# Fitting a helical minibinder to RsfS

The site on ribosomal silencing factor RsfS from a Planctomycetota bacterium poses a mixed chemical problem. Aromatic and aliphatic side chains lie between acidic residues on strands and arginines in and beside a helix. A binder has to cover the nonpolar surface while leaving the nearby charges with partners or access to water.

Target sequence: MAVLKPRELALHCARMIDDKGGLDLAVYQLPAKHAIFDYALVATGRSNRQVGAIVDEVLHFCKRHRIPHFPAEGESGWHLIDCYEVVVHALSQELRDFYRLERLWPDAKLLDISGELASLPRIEPKPEPKLEPAIASTPLDD

Starting binder, 66 residues: MKEEIEEAMDEIFEILKELRNRGFSKIVITKVMLLVEEVQEMAEEGYPDEELMKVLEAILEELKKQ

Predicted starting complex, target first:
């Protein structure tokens, strides 16, 4: 229920990557045809450790805000987290140059997110949601 | 033959979507997508459609075993 719209999720993931020092961050909006995801993010880590840390930062953001996601995966110089409509790839420079993931998305729109990140609202950590009875048993205080 | 190539690629992507939903590794899925992109690059380099289809059919056969 507390799912950000896909574009908003992509922007928040981009902020987390940027805060973690990810390099050459690219945010692609994918066309609906053939696409498994609505957005793909690709960032470079300066070391295999940072590659993992970038994805871990996104994972922690998703857990903190109860954003649906698959388990983070990867090893060495390529880590990934699948957040359903948004996928985040972090790669070492060597693997980024080798795979050139951008060629998977020739029709994608490369977003210019610098201005959008500056105006992106901070998301407060979500408290534990009330269970289904909360609506019936928690009347308005006013 | 071009339409058959497009249909094979469509089928591959549909299977990949199903595998993703079953928790199959997304890094492996991405590597399969890169193999499909290699087929597109082969087409741009002028490889015969028959060779392109052989590669796509091999990918499909392997995916259908999953």
């Amino acid at each position: 229920m507390a799912v950000l719209k896909p574009r908003e999720l992509a922007l928040h993931c981009a902020r987390m990557i940027d805060d973690k020092g990810g390099l050459d961050l690219a945010v692609y909006q994918l066309p609906a045809k053939h696409a498994i995801f609505d957005y793909a993010l690709v960032a470079t880590g300066r070391s295999n450790r940072q590659v993992g840390a970038i994805v871990d930062e996104v994972l922690h953001f998703c857990k903190r805000h109860r954003i649906p996601h698959f388990p983070a995966e990867g090893e060495s110089g390529w880590h990934l987290i699948d957040c359903y409509e948004v996928v985040v790839h972090a790669l070492s420079q060597e693997l980024r140059d080798f795979y050139r993931l951008e060629r998977l998305w020739p029709d994608a729109k490369l977003l210019d997110i610098s201005g959008e990140l500056a105006s992106l609202p901070r998301i407060e950590p979500k408290p534990e949601p009330k269970l289904e009875p909360a609506i019936a048993s928690t009347p308005l205080d006013d | 033959m071009k339409e058959e190539i497009e249909e094979a690629m469509d089928e591959i992507f549909e299977i990949l979507k199903e595998l993703r939903n079953r928790g199959f590794s997304k890094i492996v899925i991405t590597k399969v997508m890169l193999l499909v992109e290699e087929v597109q690059e082969m087409a741009e380099e002028g490889y015969p459609d028959e060779e392109l289809m052989k590669v796509l059919e091999a990918i499909l056969e392997e995916l259908k075993k999953q």

All binding outcomes and structures described here come from computation, and none has been measured.

At the start, binder helix 1 lies against the target loop containing H34, I36 and F37. Binder helix 2 runs from target E73 and D82, across W78 and L80, to L104 and R103. Each candidate is compared with the baseline, the best design so far, and its substitutions are carried forward only if it improves on that design. Target residues are labelled as such, and all others belong to the binder.

## G23M+L34M

Loop residue G23 grazes target F70, while L34 on helix 2 rests against target Y99, L101 and L104. Changing both to methionine gives a predicted loss. M23 reaches target F70 and P71, and M34 adds target W78, but E37 leaves target R103. The added contacts may not repay the loss of a flexible loop glycine or a compact leucine.

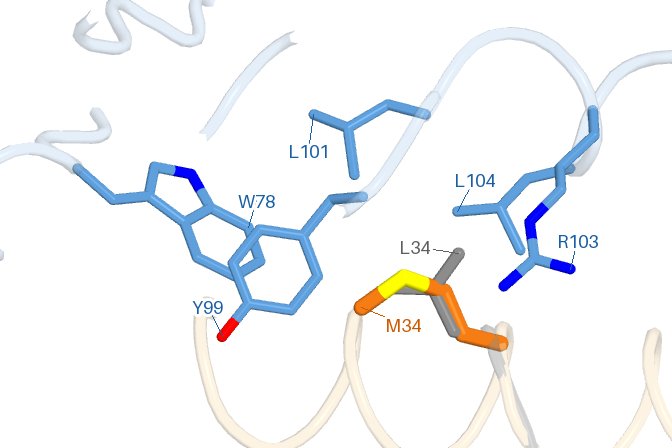
L34M is shown with the old side chain in gray, the new one in orange, and target W78, Y99, L101, R103 and L104 in blue. Only one of the repeated predictions is pictured each time, with dashes for its possible hydrogen bonds; the discussion ignores those that don't recur across predictions.

## I27V+E38M

On helix 2, I27 contacts target E73, W78 and L80 and hydrogen-bonds to that glutamate through its backbone. E38 forms a salt bridge with target R103. This candidate is a poorer predicted binder. V27 keeps the packing partners but loses the hydrogen bond, and M38 has no lasting contact, so either missing polar interaction could be responsible.

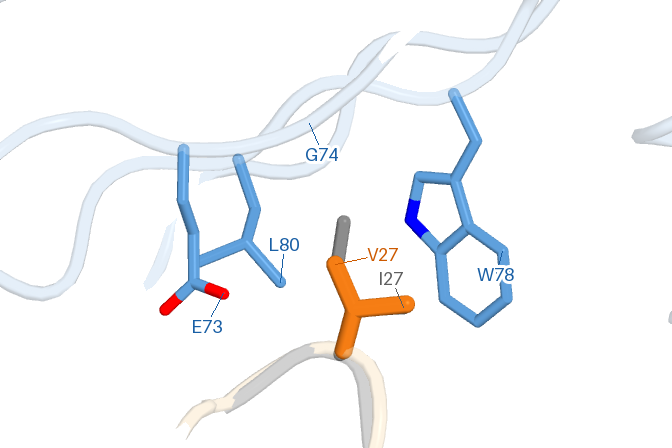
I27V is shown beside target E73, G74, W78 and L80.

## T30R+E41H

T30, on helix 2, sits against target W78 and H89, and E41, farther along, pairs with target R103. The prediction is a large loss, with no reliable placement of the binder. A long, charged arginine plausibly fits badly among the rings around position 30, although removing the glutamate may also contribute.

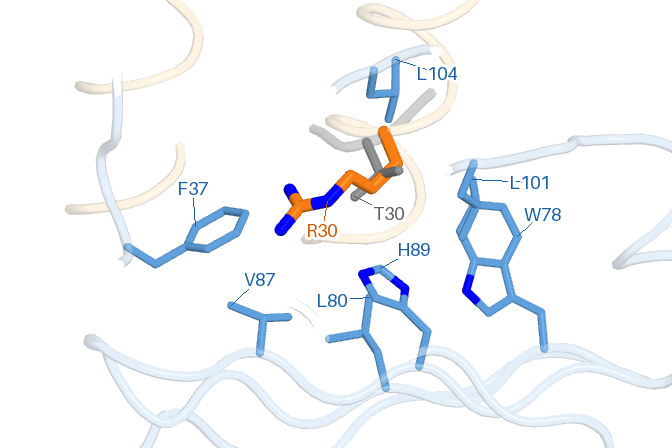
T30R is shown among target F37, W78, L80, H89, L101 and L104.

## S25V+M33L

Loop residue S25 hydrogen-bonds to target E73, and M33 on helix 2 touches target L104. Predicted binding is about unchanged, so neither substitution is kept. V25 gives up the hydrogen bond, while L33 retains its partner. New contacts may compensate: I27 meets target G74 and E75, and K31 forms a salt bridge with the latter.

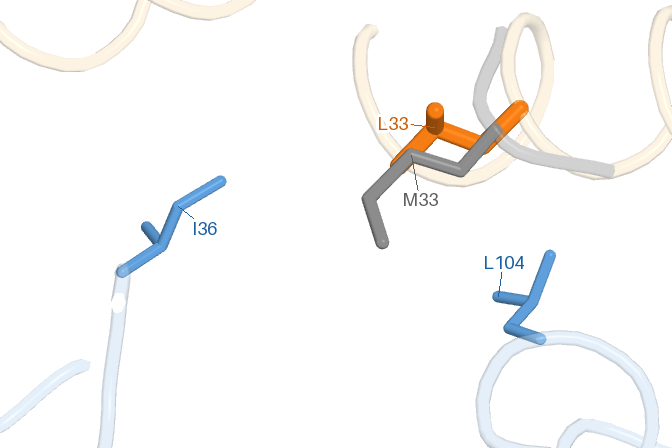
M33L is shown with target I36 and L104.

## K26F+M33V

K26, early in helix 2, lies against target F70, E73, L80 and D82, while M33 meets target L104. The candidate comes out level in the prediction. F26 preserves a backbone hydrogen bond to target E73 and contacts target F37, L80 and V87, and V33 still reaches target L104. The new aromatic packing may offset the E38 salt bridge, which disappears.

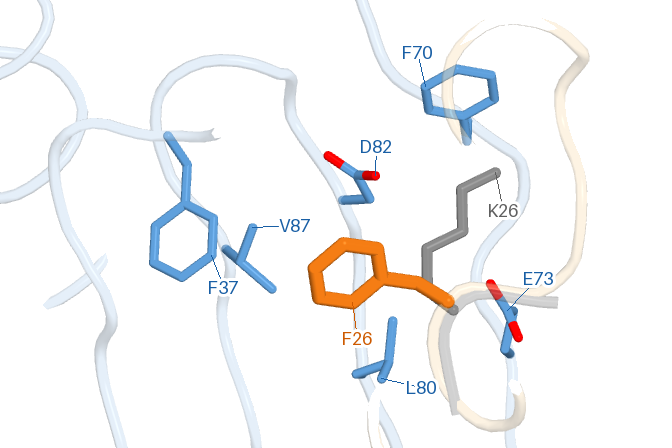
K26F is shown with target F37, F70, E73, L80, D82 and V87.

## D10Y+I27N

D10 on helix 1 hydrogen-bonds to target H34, and I27 covers target W78 and L80 beside E73. This pair comes out far behind in the prediction, and no dependable complex emerges. Asparagine probably places a polar amide against a surface better suited to hydrocarbon, but its effect cannot be separated from that of the tyrosine.

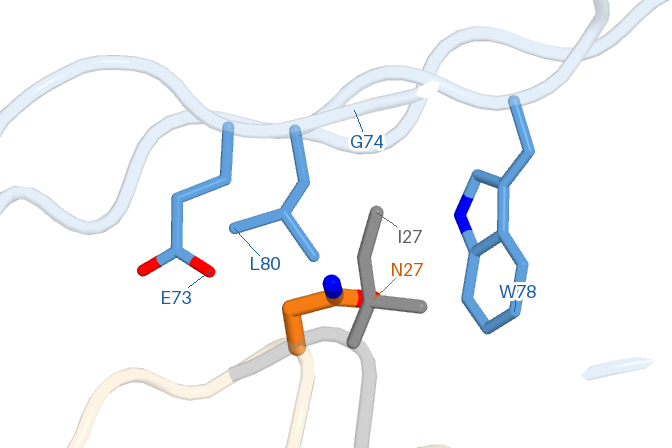
I27N is shown near target E73, G74, W78 and L80.

## N21Q+L34Y

N21 on helix 1 only brushes target F70, whereas L34 nestles among target Y99, L101 and L104. The result is a predicted loss. Q21 has no persistent partner, and Y34 lies against target F98 and Y99, away from both leucines. The ring may be too bulky for the original niche, and added contacts from I27 and K31 to target E75 do not rescue the candidate.

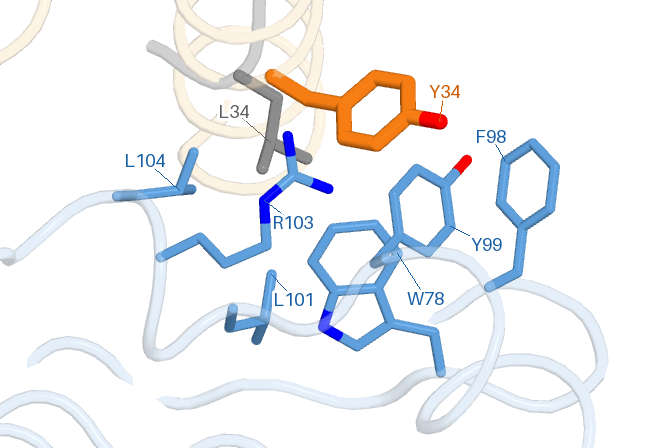
L34Y is shown among target F98, Y99, L101 and L104.

## R20L+K26S

R20 on helix 1 contacts target I36, F37 and Y84, hydrogen-bonds to that tyrosine's backbone and forms a salt bridge with target D82. K26 spans target F70, E73, L80 and D82. Shortening both makes a poorer predicted binder. L20 makes only glancing contact, while S26 keeps its backbone bond and adds a hydrogen bond to target D82. Losing so much packing at once is a likely cost.

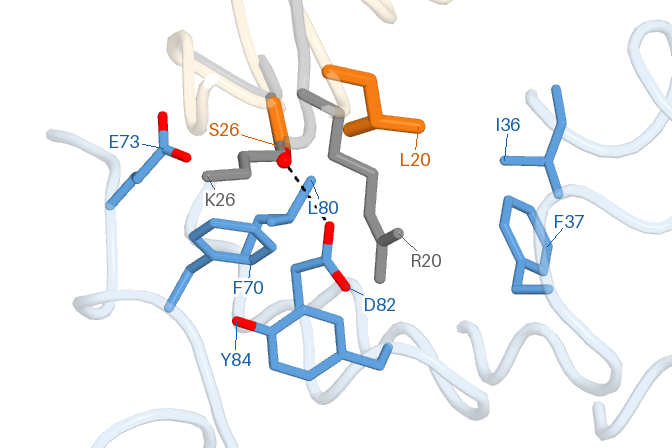
R20L+K26S is shown with target I36, F37, E73, L80, D82 and Y84.

## D10A+L34R

D10 bonds to target H34, and L34 occupies the patch formed by target Y99, L101 and L104. The candidate falls behind in the prediction. A10 loses contact, and although R34 hydrogen-bonds to the backbone of target Y99, it brings positive charge close to target R100 and R103. The E38 salt bridge also breaks. Charge repulsion is a reasonable explanation for part of the loss.

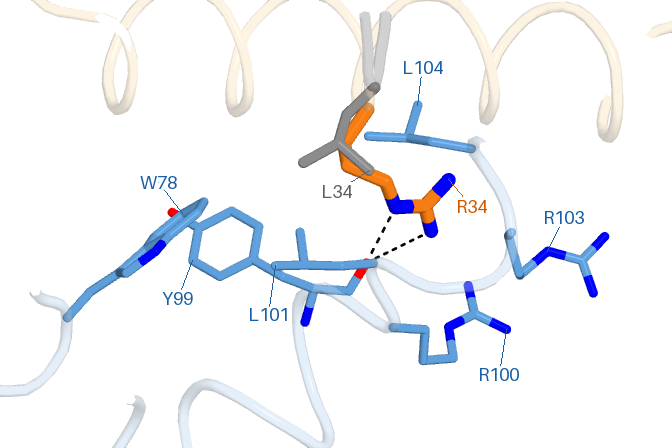
L34R is shown beside target Y99, R100, L101, R103 and L104.

## R20H+T30M

R20 engages target I36, F37, D82 and Y84, while T30 touches target W78 and H89. Together the substitutions give a predicted gain, and both enter the baseline.

M30 keeps the threonine's partners and extends to target L101 and L104. H20 has no stable contact and K17 leaves target I36, but salt bridges appear from K26 to target D82 and from E41 to target R100. Methionine's flexible, nonpolar chain probably suits this hydrophobic surface, although neither substitution is tested alone.

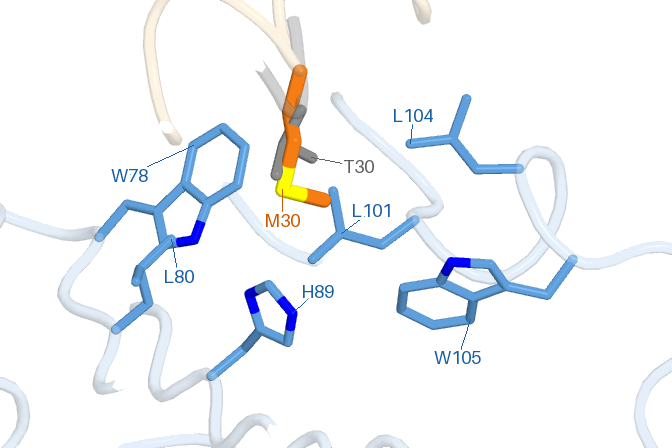
T30M is shown among target W78, L80, H89, L101, L104 and W105.

## S25N+E38Q

In the new baseline, S25 hydrogen-bonds to target E73, and E38 pairs with target R100 and R103. Introducing the two amides brings a predicted loss. N25 hardly reaches its partner, Q38 disengages, and the newly acquired salt bridges of K26 and E41 vanish. Neutralizing position 38 may weaken attraction to the arginines, with the lost serine bond a possible further cost.

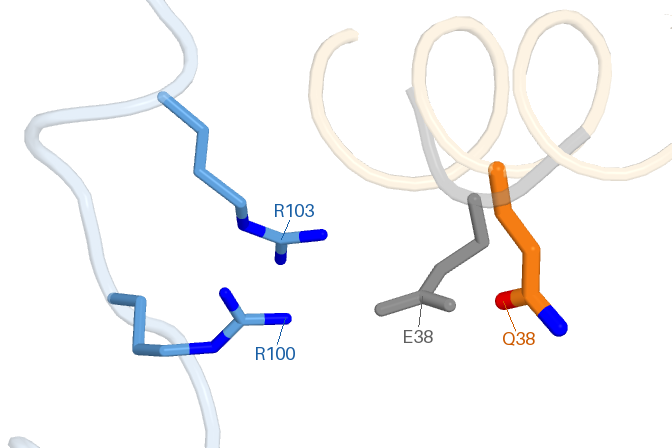
E38Q is shown with target R100 and R103.

## K31D+E38Q

K31 on helix 2 lies along target W78 and Y99, and E38 faces target R100 and R103. This candidate is a much poorer predicted binder, and its bound position is uncertain. E38Q also occurs in the preceding, milder loss, which casts suspicion on K31D. Aspartate lacks lysine's long hydrocarbon segment and would put negative charge beside the aromatic rings.

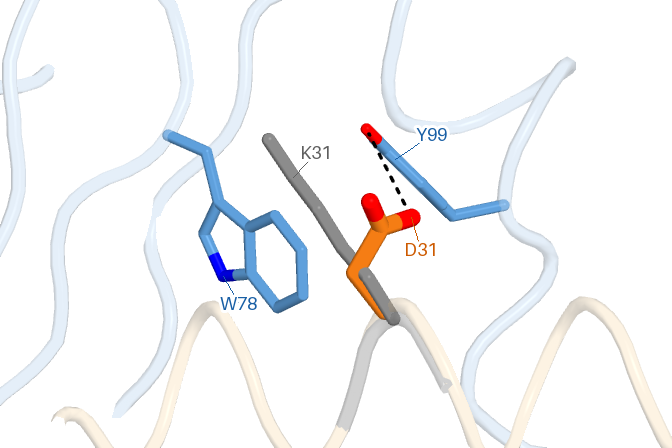
K31D is shown beside target W78 and Y99.

## M30V+L34Q

M30 contacts target W78, H89, L101 and L104, and L34 shares those leucines while also touching target Y99. A large predicted loss follows, leaving no trustworthy arrangement to inspect. Shortening one side chain and making its neighbor on the helix face polar probably undermines the hydrophobic center of the interface.

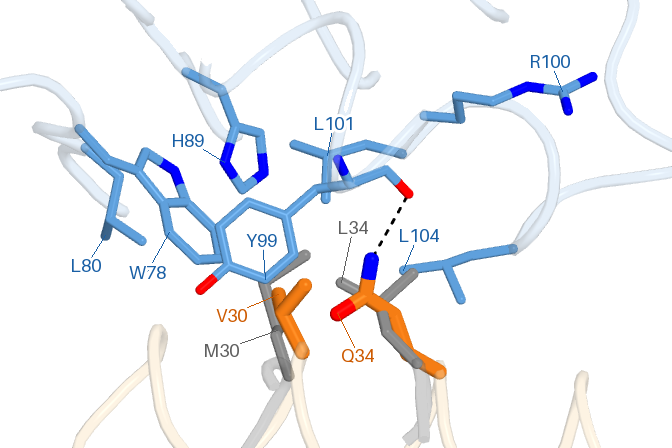
M30V+L34Q is shown with target W78, H89, Y99, L101 and L104.

## I27L+L34Y

I27 rests on target E73, W78 and L80, and L34 on target Y99, L101 and L104. The pair comes out far behind in the prediction. L27 preserves the backbone bond and much of the packing, but Y34 shifts to target F98, Y99 and R103. Both it and M30 lose the target leucines L101 and L104. The resemblance to the earlier L34Y candidate suggests that tyrosine fits poorly, though I27L may add to the damage.

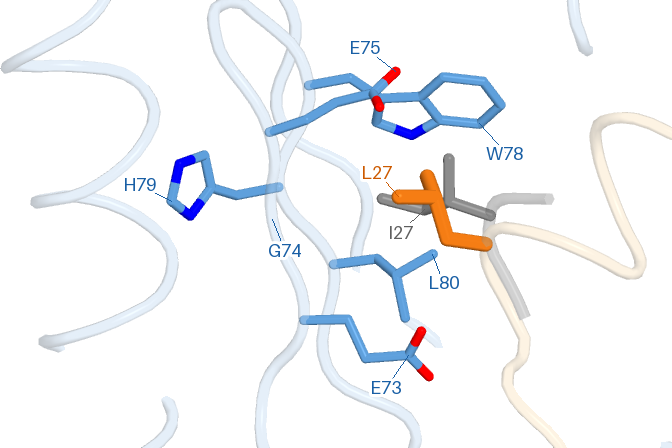
I27L is shown with target E73, E75, W78 and L80.

## I15L+K26T

I15 on helix 1 has no regular target contact. K26 touches target F70 and L80 and forms a salt bridge with target D82. The candidate is a better predicted binder and becomes the baseline, retaining R20H+T30M.

T26 hydrogen-bonds to target D82, packs against it and target L80, and keeps the backbone bond to target E73. F13 now meets target H34, and H20 meets target I36 and F37, although M30 loses target L101 and L104 and K31 loses target Y99. Compact threonine may let helix 1 settle closer. Serine makes the same hydrogen bonds in an earlier losing pair, so threonine's methyl group, the different neighbors or L15 may matter too.

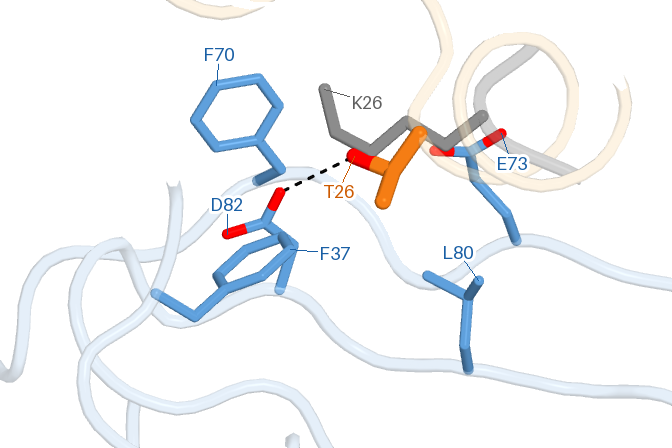
K26T is shown among target F37, F70, E73, L80 and D82.

## I27M+E37Q

In this baseline I27 touches target E73 and L80 but no longer W78, and E37 on helix 2 leans on target R103. The candidate comes out ahead in the prediction, and both substitutions join the baseline. M27 recovers target W78 while holding the backbone bond, and Q37 contacts target L104 as well as R103. Methionine's reach and glutamine's neutral amide may each improve coverage of nonpolar surface.

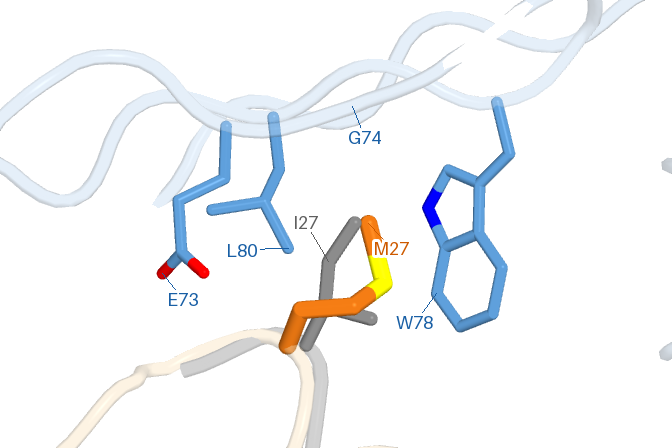
I27M is shown beside target E73, G74, W78 and L80.

## F13Y+E18Q

On helix 1, F13 lies against target H34 and A35, while E18 has no consistent partner on the target. The prediction shows essentially no change, and the baseline stands. Y13 retains only target H34, and Q18 stays out of contact. This edge of the interface seems to accept either aromatic ring.

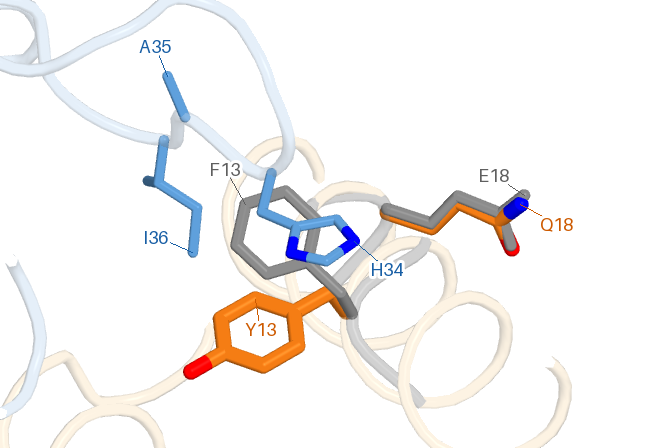
F13Y+E18Q is shown with target H34, A35 and I36.

## F13Y+M33A

F13 again starts against target H34 and A35, with M33 against target L104. This candidate roughly matches the baseline in predicted binding and is not kept. Y13 touches target H34, to which D10 gains a hydrogen bond, and even the small A33 reaches target L104. With the leucine and valine results, this suggests that size matters little at position 33.

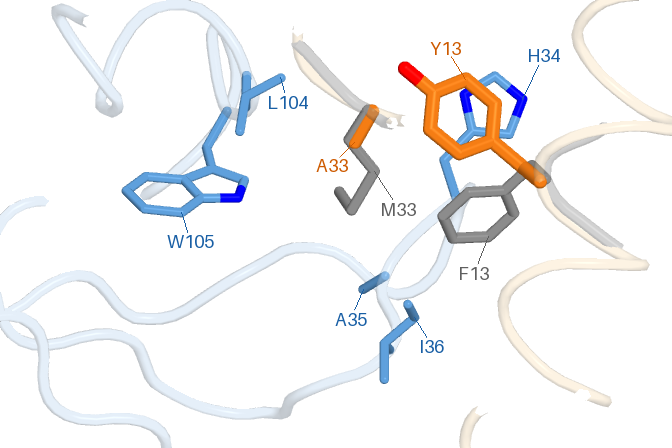
F13Y+M33A is shown with target H34, A35, I36, L104 and W105.

## L16F+E61A

L16 on helix 1 skims target I36, and E61 on helix 3 makes no sustained target contact. Predicted binding is again level, so the baseline is retained. F16 still only skims its neighbor, and A61 remains unengaged. M30 gains target F37 as Q37 loses target L104, small shifts that may cancel.

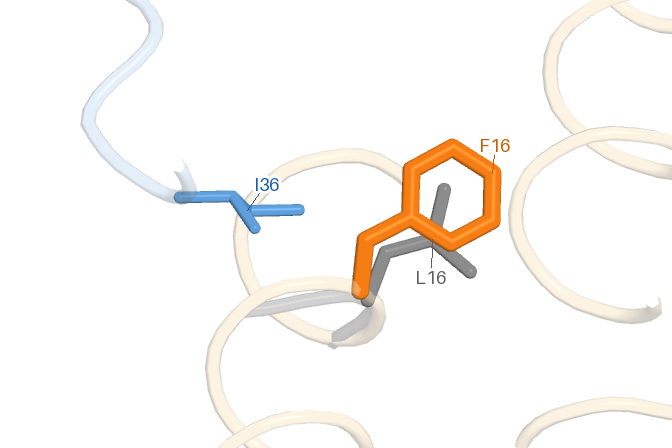
L16F is shown near target I36.

## The design carrying I15L+R20H+K26T+I27M+T30M+E37Q

The best design overall carries these six substitutions. It is a far better predicted binder than the start, and its interface is modelled with confidence.

Final sequence: MKEEIEEAMDEIFELLKELHNRGFSTMVIMKVMLLVQEVQEMAEEGYPDEELMKVLEAILEELKKQ

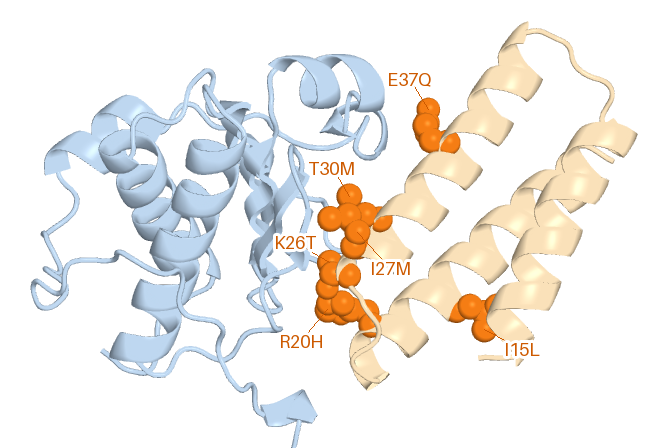
The final complex is shown with the target in pale blue, the binder in pale orange and the side chains that differ from the start as orange spheres.

## What RsfS wants from a binder

The predictions favor a nonpolar face on helix 2, with methionine at 27 against target W78 and L80, methionine at 30 against target W78 and H89, and leucine at 34 among target W78, Y99, L101 and L104. The long chain of K31 also covers the tryptophan. Every candidate that replaces L34 is a poorer predicted binder.

On the acidic side, the favored residues are compact hydrogen-bond donors. S25 and the backbone at 26 and 27 engage target E73, while T26 and H20 engage target D82, with the histidine also lying against target I36, F37 and F70. On the basic side, the predictions favor glutamates at 38 and 41 facing target R103, alongside a neutral Q37. Position 13 accepts either aromatic residue tried, and position 33 accepts nonpolar residues of several sizes.

The predictions disfavor candidates with asparagine or valine at 27, arginine or valine at 30, aspartate at 31, a polar, charged or aromatic residue at 34, or an uncharged residue at 38. Because every substitution is tested with a partner, these preferences for single positions remain inferences.